A glutamate on a β-strand, with two more acidic residues in the adjoining loop, marks one edge of this site on a type II toxin-antitoxin system HicB family antitoxin from a Tissierellia bacterium. The binder is a 76-residue miniprotein. All structures and binding outcomes here are a model's predictions, not measurements.

Target sequence: MSINYRIEVYGIETDEGREYVAHFPALKGVAGGGISQKEAIESLLENAEYHLTFMKSKGYKIPKEDLFDEPKEYSGRFSVRTTSMVHEYLSRVSAEQGISINAYINNLFHLDMGGTLMLQKAEELKSTFLTALQKRMSSGTLVMSAPYIEGQYYYKLPENKEWEGNKYA

Starting binder: MTKYTVVILRADGSPPTPLAAVEADDAREALRRAVEIIREEEPDLLDDEPEVFLPENGSFAVLNGKDGNTIFLRRR

The two are predicted to dock like this:
């Protein structure tokens, strides 16, 4: 499996000396550790293969890899090839409005940008609401079947008093 | 007994914080002891029912905290 998330590595001081921890800022819930930076990264990559395999088996959304792309400067000038039918339409409707074809097309761009931002915001609000509702509807202990993936188990801990020795039935 | 390093990975992007070295017979006991420490010292890190990933080989464990915080245990 190819894993291309950005890695952050930190040195930490422990009672037995310096250790290292590695993690992905863009992929929560997994980390690696060791007594050297190399070991921590190797540990992270191994642990991430298990984590991603589990997420895929459960149908969880895999975060997009945070590859670095250099920012581009945009002049605002570009060319579009379209059909003659679309060109005739745009020419006709802009003329009917008494504006240039450029002005009409820019109005369409701004309408689309506004609509896209509104839809994105609505999705964020829906996601926030569903997360809050899920928390309220949890009635205490949630026990999940743990998929077996190369000797791995995922489960929820019960309330603190009862989690000791818990196994999925 | 085996020693485990316990580290908190904070969602706000601050550097990882070592919590403790934990001695335990296995990873399940190490998790239990780590949870006890966290609930006493930083109770806001954990929900009542945190999710746990615990591989069968016991070389590491991950405890999912509140709000994207992660607790990582490594067997020394």
């Amino acid at each position: 499996m190819s894993i291309n998330y950005r890695i952050e590595v930190y040195g930490i001081e422990t009672d037995e000396g310096r250790e290292y921890v590695a993690h992905f800022p863009a992929l929560k819930g997994v980390a690696g550790g060791g007594i050297s930076q190399k070991e921590a990264i190797e540990s992270l990559l191994e642990n991430a293969e298990y984590h991603l395999t589990f997420m895929k088996s459960k149908g969880y959304k895999i975060p997009k890899e945070d590859l670095f792309d250099e920012p581009k400067e945009y002049s605002g000038r570009f060319s579009v090839r379209t059909t003659s039918m679309v060109h005739e339409y745009l020419s006709r409707v802009s003329a009917e409005q008494g504006i240039s074809i450029n002005a009409y097309i820019n109005n369409l761009f701004h309408l689309d940008m506004g609509g896209t931002l509104m839809l994105q915001k609505a999705e964020e609000l829906k996601s926030t609401f569903l997360t809050a509702l899920q928390k309220r509807m949890s009635s205490g202990t949630l026990v999940m079947s743990a998929p077996y993936i190369e000797g791995q188990y995922y489960y929820k801990l019960p309330e603190n008093k009862e989690w000791e020795g818990n196994k999925y039935a | 007994m085996t020693k485990y390093t316990v580290v908190i990975l904070r969602a706000d992007g601050s550097p990882p914080t070592p919590l403790a070295a934990v001695e335990a017979d296995d990873a399940r006991e190490a998790l239990r002891r780590a949870v006890e420490i966290i609930r006493e010292e930083e109770p806001d890190l954990l929900d009542d029912e945190p999710e746990v990933f615990l591989p069968e080989n016991g070389s590491f464990a991950v405890l999912n905290g509140k709000d994207g915080n992660t607790i990582f245990l490594r067997r020394r």

Each mutant is made from, and compared with, the best design so far, called the incumbent.

## Mutant 1: V52I+E56P

V52I+E56P probably leaves predicted affinity unchanged. Binder strand residue I52 keeps valine's backbone hydrogen bond to target Y155 and its packing against Y155 and L157. In the following loop, P56 trades a backbone hydrogen bond with target G151 for contact with Y50 and Y153, perhaps an even exchange. The starting design remains the incumbent.

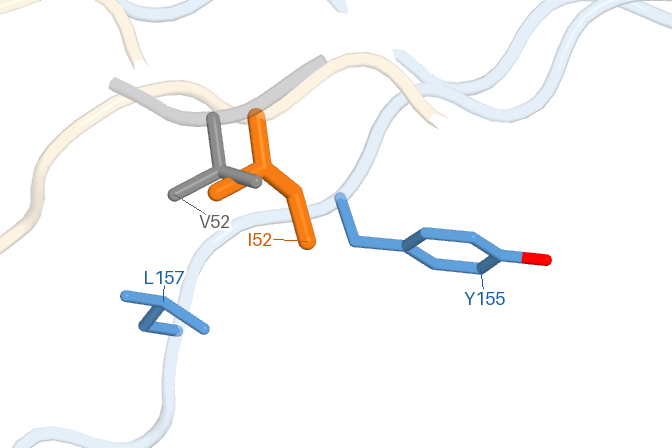
V52I beside target Y155 and L157, with the old side chain gray, the new one orange and target residues blue. Only one of the repeated predictions is pictured each time, with dashes for its possible hydrogen bonds; some don't hold up in repeat predictions, and the text doesn't count them.

## Mutant 2: R28D+R74M

By the model's reckoning, R28D+R74M binds more weakly than the incumbent. Helix residue D28 removes a like-charge approach to target K167 but makes little contact itself. On the binder's last strand, M74 lies against target E19, V21 and G33, yet cannot form arginine's salt bridge to E19. Binder T5 also loses its hydrogen bond to that glutamate.

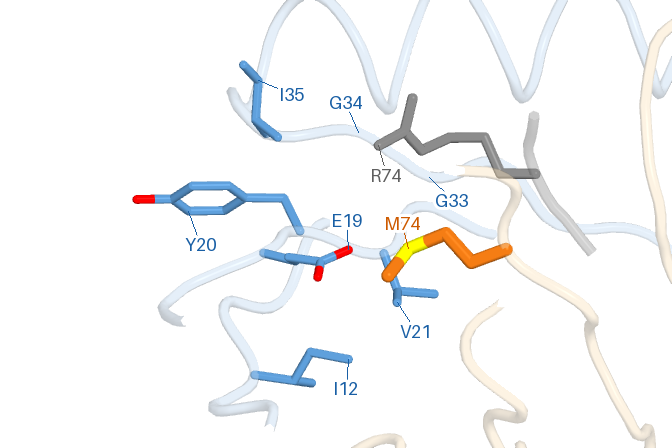
R74M among target E19, V21, G33 and G34.

## Mutant 3: R32K+R74M

R32K+R74M shows poorer predicted binding. Lysine gives up the contact that helix residue R32 makes with target W163, and M74 again forfeits the E19 salt bridge. The shared R74M is the natural suspect in both mutants, though it is never tested alone.

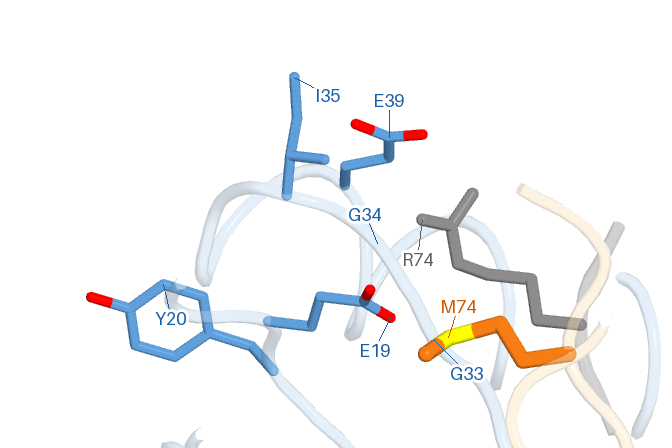
R74M near target E19, G33 and G34.

## Mutant 4: V7F+E56I

V7F+E56I brings a predicted gain in affinity. On the binder's first strand, V7 touches only target V21, whereas the larger F7 also reaches I12 and E19, plausibly burying more of the target's sheet. I56 exchanges the backbone hydrogen bond to target G151 for packing against G151 and Y153. The pose shifts, and this mutant becomes the incumbent.

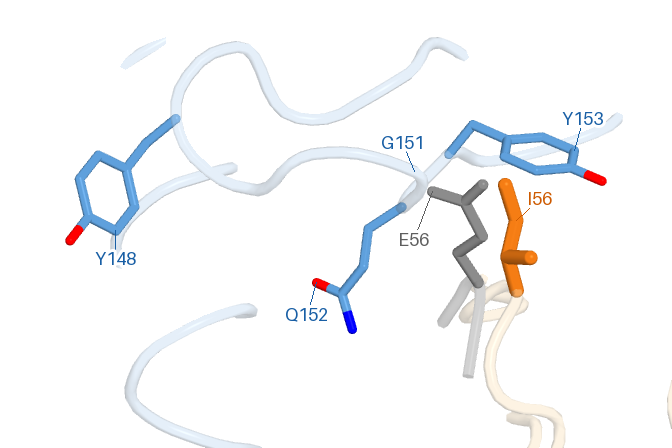
E56I beside target G151 and Y153.

## Mutant 5: R32K+V52I

The model rates R32K+V52I about as good a binder as the incumbent. K32 again loses target W163, while I52 slips off L157 and only grazes K156. Neither contact seems essential here, which strengthens the case against R74M in mutant 3. The pair is not kept.

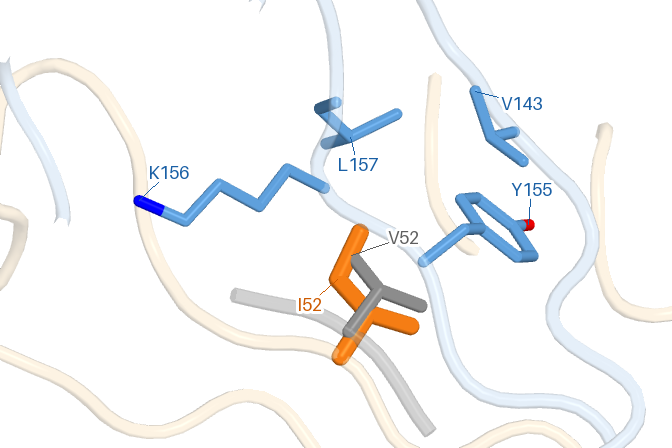
V52I near target Y155, K156 and L157.

## Mutant 6: R32M+F53W

R32M+F53W shows essentially unchanged predicted binding. M32 meets target L142 instead of W163. Strand residue W53 preserves phenylalanine's contacts with target Q152 and Y154 and adds N47. A larger aromatic ring apparently fits, but the incumbent stands.

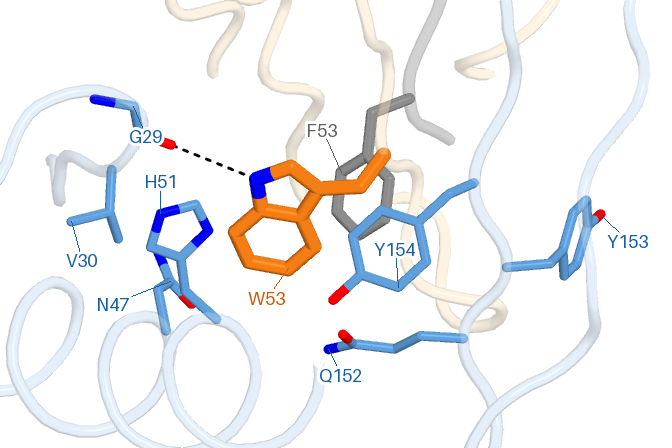
F53W among target N47, Q152 and Y154.

## Mutant 7: A21H+R76Y

A21H+R76Y points to a loss of predicted affinity. H21, on the binder's second strand, gains contact with target E16 and a hydrogen bond to E19. At the C-terminus, Y76 also hydrogen-bonds to E19, but arginine's salt bridges to D15, E16 and E19 disappear. Neutral hydrogen bonds seem a poor substitute for positive charge beside this acidic cluster.

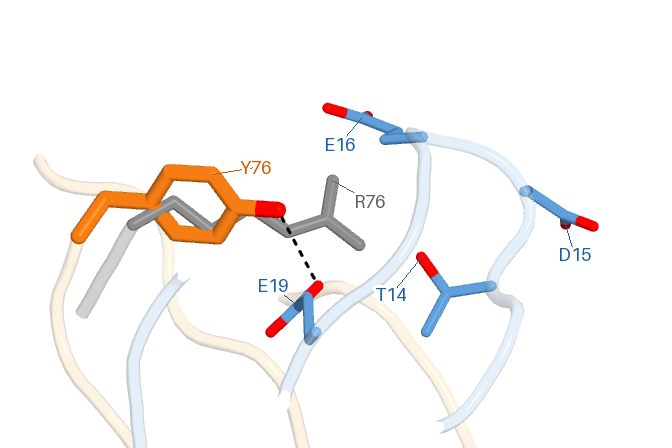
R76Y facing target D15, E16 and E19.

## Mutant 8: V52I+I56P

In the model, V52I+I56P binds more strongly than the incumbent. I52 retains contact with target L157, while P56 leaves G151 and Y153 for Y50 on the target's helix. Proline may steady the binder's loop in the shifted pose. This design differs from mutant 1 only by F7, so the phenylalanine appears to help, at least alongside I52 and P56. It becomes the incumbent.

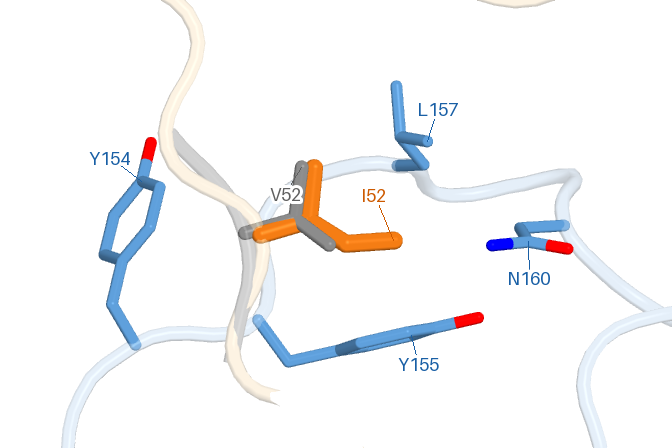
V52I near target Y155 and L157, with the old binder laid onto the new pose.

## Mutant 9: R39E+N57D

R39E+N57D shows weaker predicted binding. Binder helix position 39 has no lasting target contact with either side chain. Loop residue N57 hydrogen-bonds to target E46, whereas D57 cannot donate that bond and probably repels the glutamate. Both mutations also make the binder more negative, which may suit this acidic site poorly.

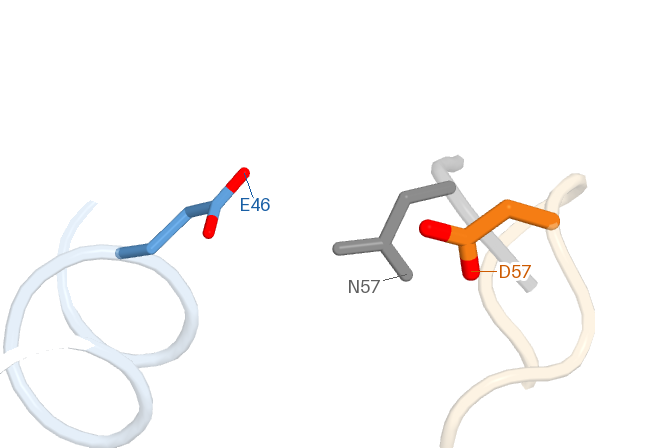
N57D near target E46.

## Mutant 10: F53L+N64L

F53L+N64L brings a large predicted loss of affinity. In the incumbent, F53 rests against target Y50, H51 and Y154, but leucine only brushes H51. Strand residue L64 sits closer to target G29 than asparagine does. The lost aromatic packing is the likelier cause, although the mutations are not separated.

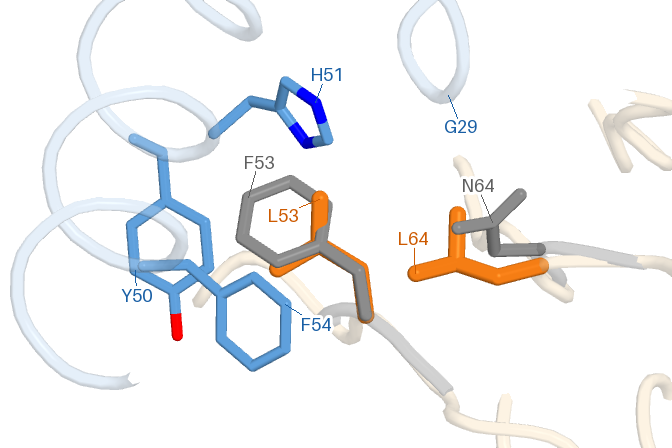
F53L and N64L near target G29, Y50, H51 and F54, with the old binder laid onto the new pose.

## Mutant 11: P15I+V35L

By the model's estimate, P15I+V35L binds far more weakly than the incumbent. Loop residue I15 touches target Y10 just as proline does, and helix residue L35 merely grazes L157. These contacts do not explain so large a drop. A looser loop or disturbed packing within the binder might.

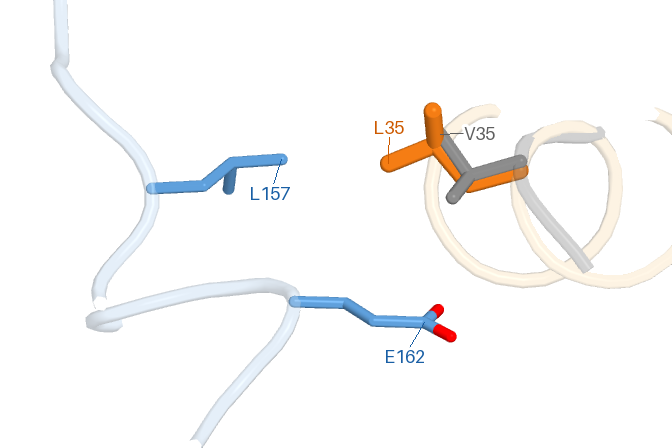
V35L near target L157 and E162, with the old binder laid onto the new pose.

## Mutant 12: V62F+K66R

V62F+K66R shows much better predicted binding. Strand residue V62 scarcely reaches target G29, but F62 lies against V30, A31 and N47, apparently filling space between the target's sheet and helix. As the pose adjusts, binder P55 and N57 also engage N47. Loop position 66 makes no steady contact before or after, so V62F is the probable, though unproven, source of the gain. Both mutations enter the new incumbent.

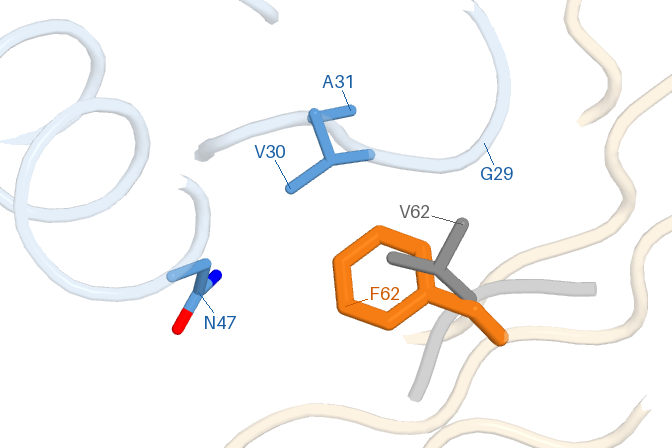
V62F against target G29, V30, A31 and N47.

## Mutant 13: P55N+F60Y

P55N+F60Y signals a steep fall in predicted affinity. Loop residue N55 largely loses proline's contact with target N47. Strand residue F60 covers target G32, G33, S43 and N47, while Y60 in its place retains only N47. Glycines leave a flat surface suited to a ring, and there may be no room for an added hydroxyl.

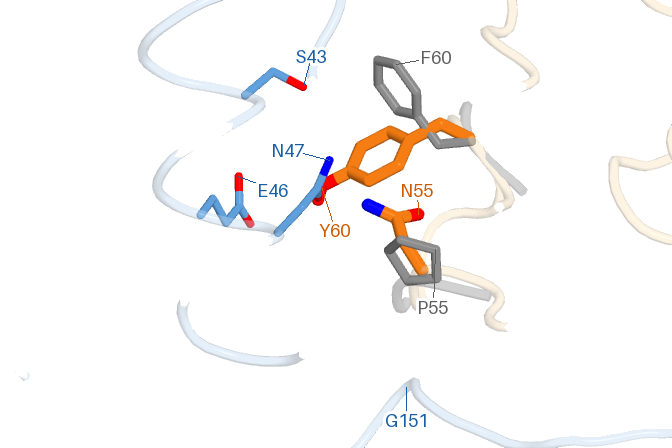
F60Y and P55N near target S43, E46 and N47, with the old binder laid onto the new pose.

## Mutant 14: P55W+R76Q

The model judges P55W+R76Q a weaker binder than the incumbent. W55 adds contact with target V30 and a hydrogen bond to the N47 backbone, but binder F60 leaves G32 and G33. Q76 loses the salt bridges to target D15, E16 and E19. Either crowding or lost charge could be responsible.

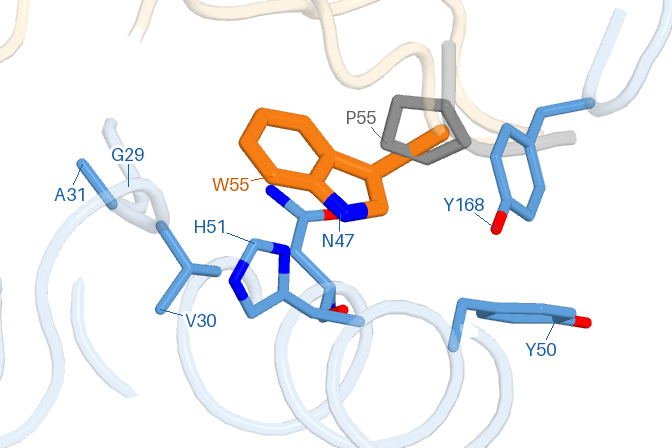
P55W among target V30, N47, Y50 and H51.

## Mutant 15: E49V+F53H

E49V+F53H shows far poorer predicted binding. Binder loop position 49 stays clear of the target with either residue. H53 abandons target Y50 and H51 for F54, and binder P55 and N57 lose N47. Together with mutant 10, this suggests that position 53 needs a large, hydrophobic aromatic ring.

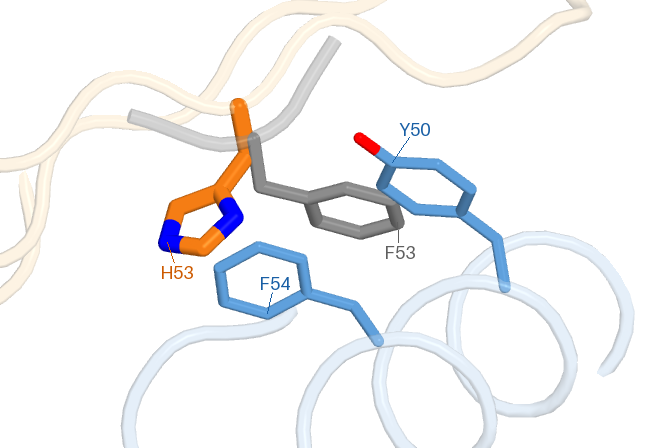
F53H near target Y50 and F54, with the old binder laid onto the new pose.

## Mutant 16: F62R+R74N

F62R+R74N carries a large predicted penalty in affinity. R62 touches target G29 and hydrogen-bonds to H51, but surrenders phenylalanine's packing against V30, A31 and N47. The short, neutral N74 keeps target G33 while losing G34 and the E19 salt bridge. Both changes plausibly contribute.

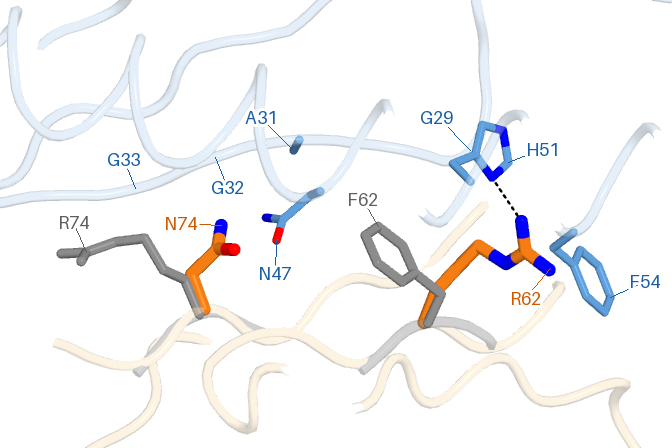
R74N and F62R near target G29, A31, G33, N47 and H51, with the old binder laid onto the new pose.

## What the target wants

The best design is mutant 12, which carries V7F+V52I+E56P+V62F+K66R. It is predicted to bind far better than the starting design, with a confidently modelled interface.

Final binder: MTKYTVFILRADGSPPTPLAAVEADDAREALRRAVEIIREEEPDLLDDEPEIFLPPNGSFAFLNGRDGNTIFLRRR

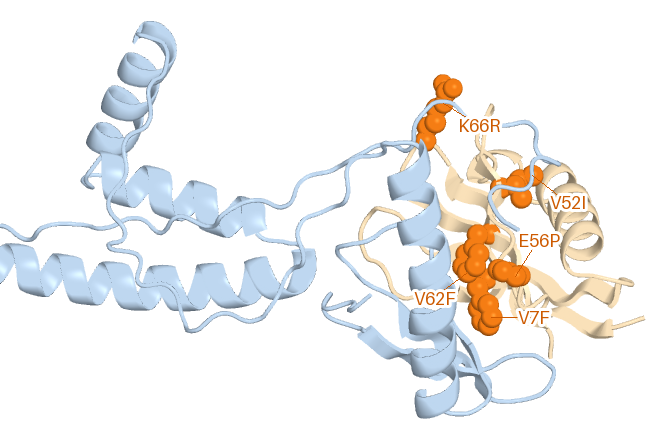
The final complex, with the target pale blue, the binder pale orange and side chains that differ from the start as orange spheres.

The predictions favor aromatic packing across the target's sheet and helix. Binder F7 covers I12 and V21, F60 lies over G32 and G33, F62 meets V30, A31 and N47, and F53 rests on Y50 and H51. Tryptophan appears tolerated at 53 in an earlier pose. The binder's neighboring loop works with compact prolines at 55 and 56 and a hydrogen-bond donor at 57.

At the acidic edge, the predictions favor arginines at binder positions 74 and 76, paired with target E19 and the D15 and E16 loop. Every mutant that neutralizes either arginine fares worse, whereas position 32 is permissive.

Mutations come in pairs, so individual blame remains an inference. Still, the predictions argue against leucine or histidine at binder position 53, tyrosine at 60, arginine at 62, aspartate at 57, replacing P55, and the P15I+V35L combination.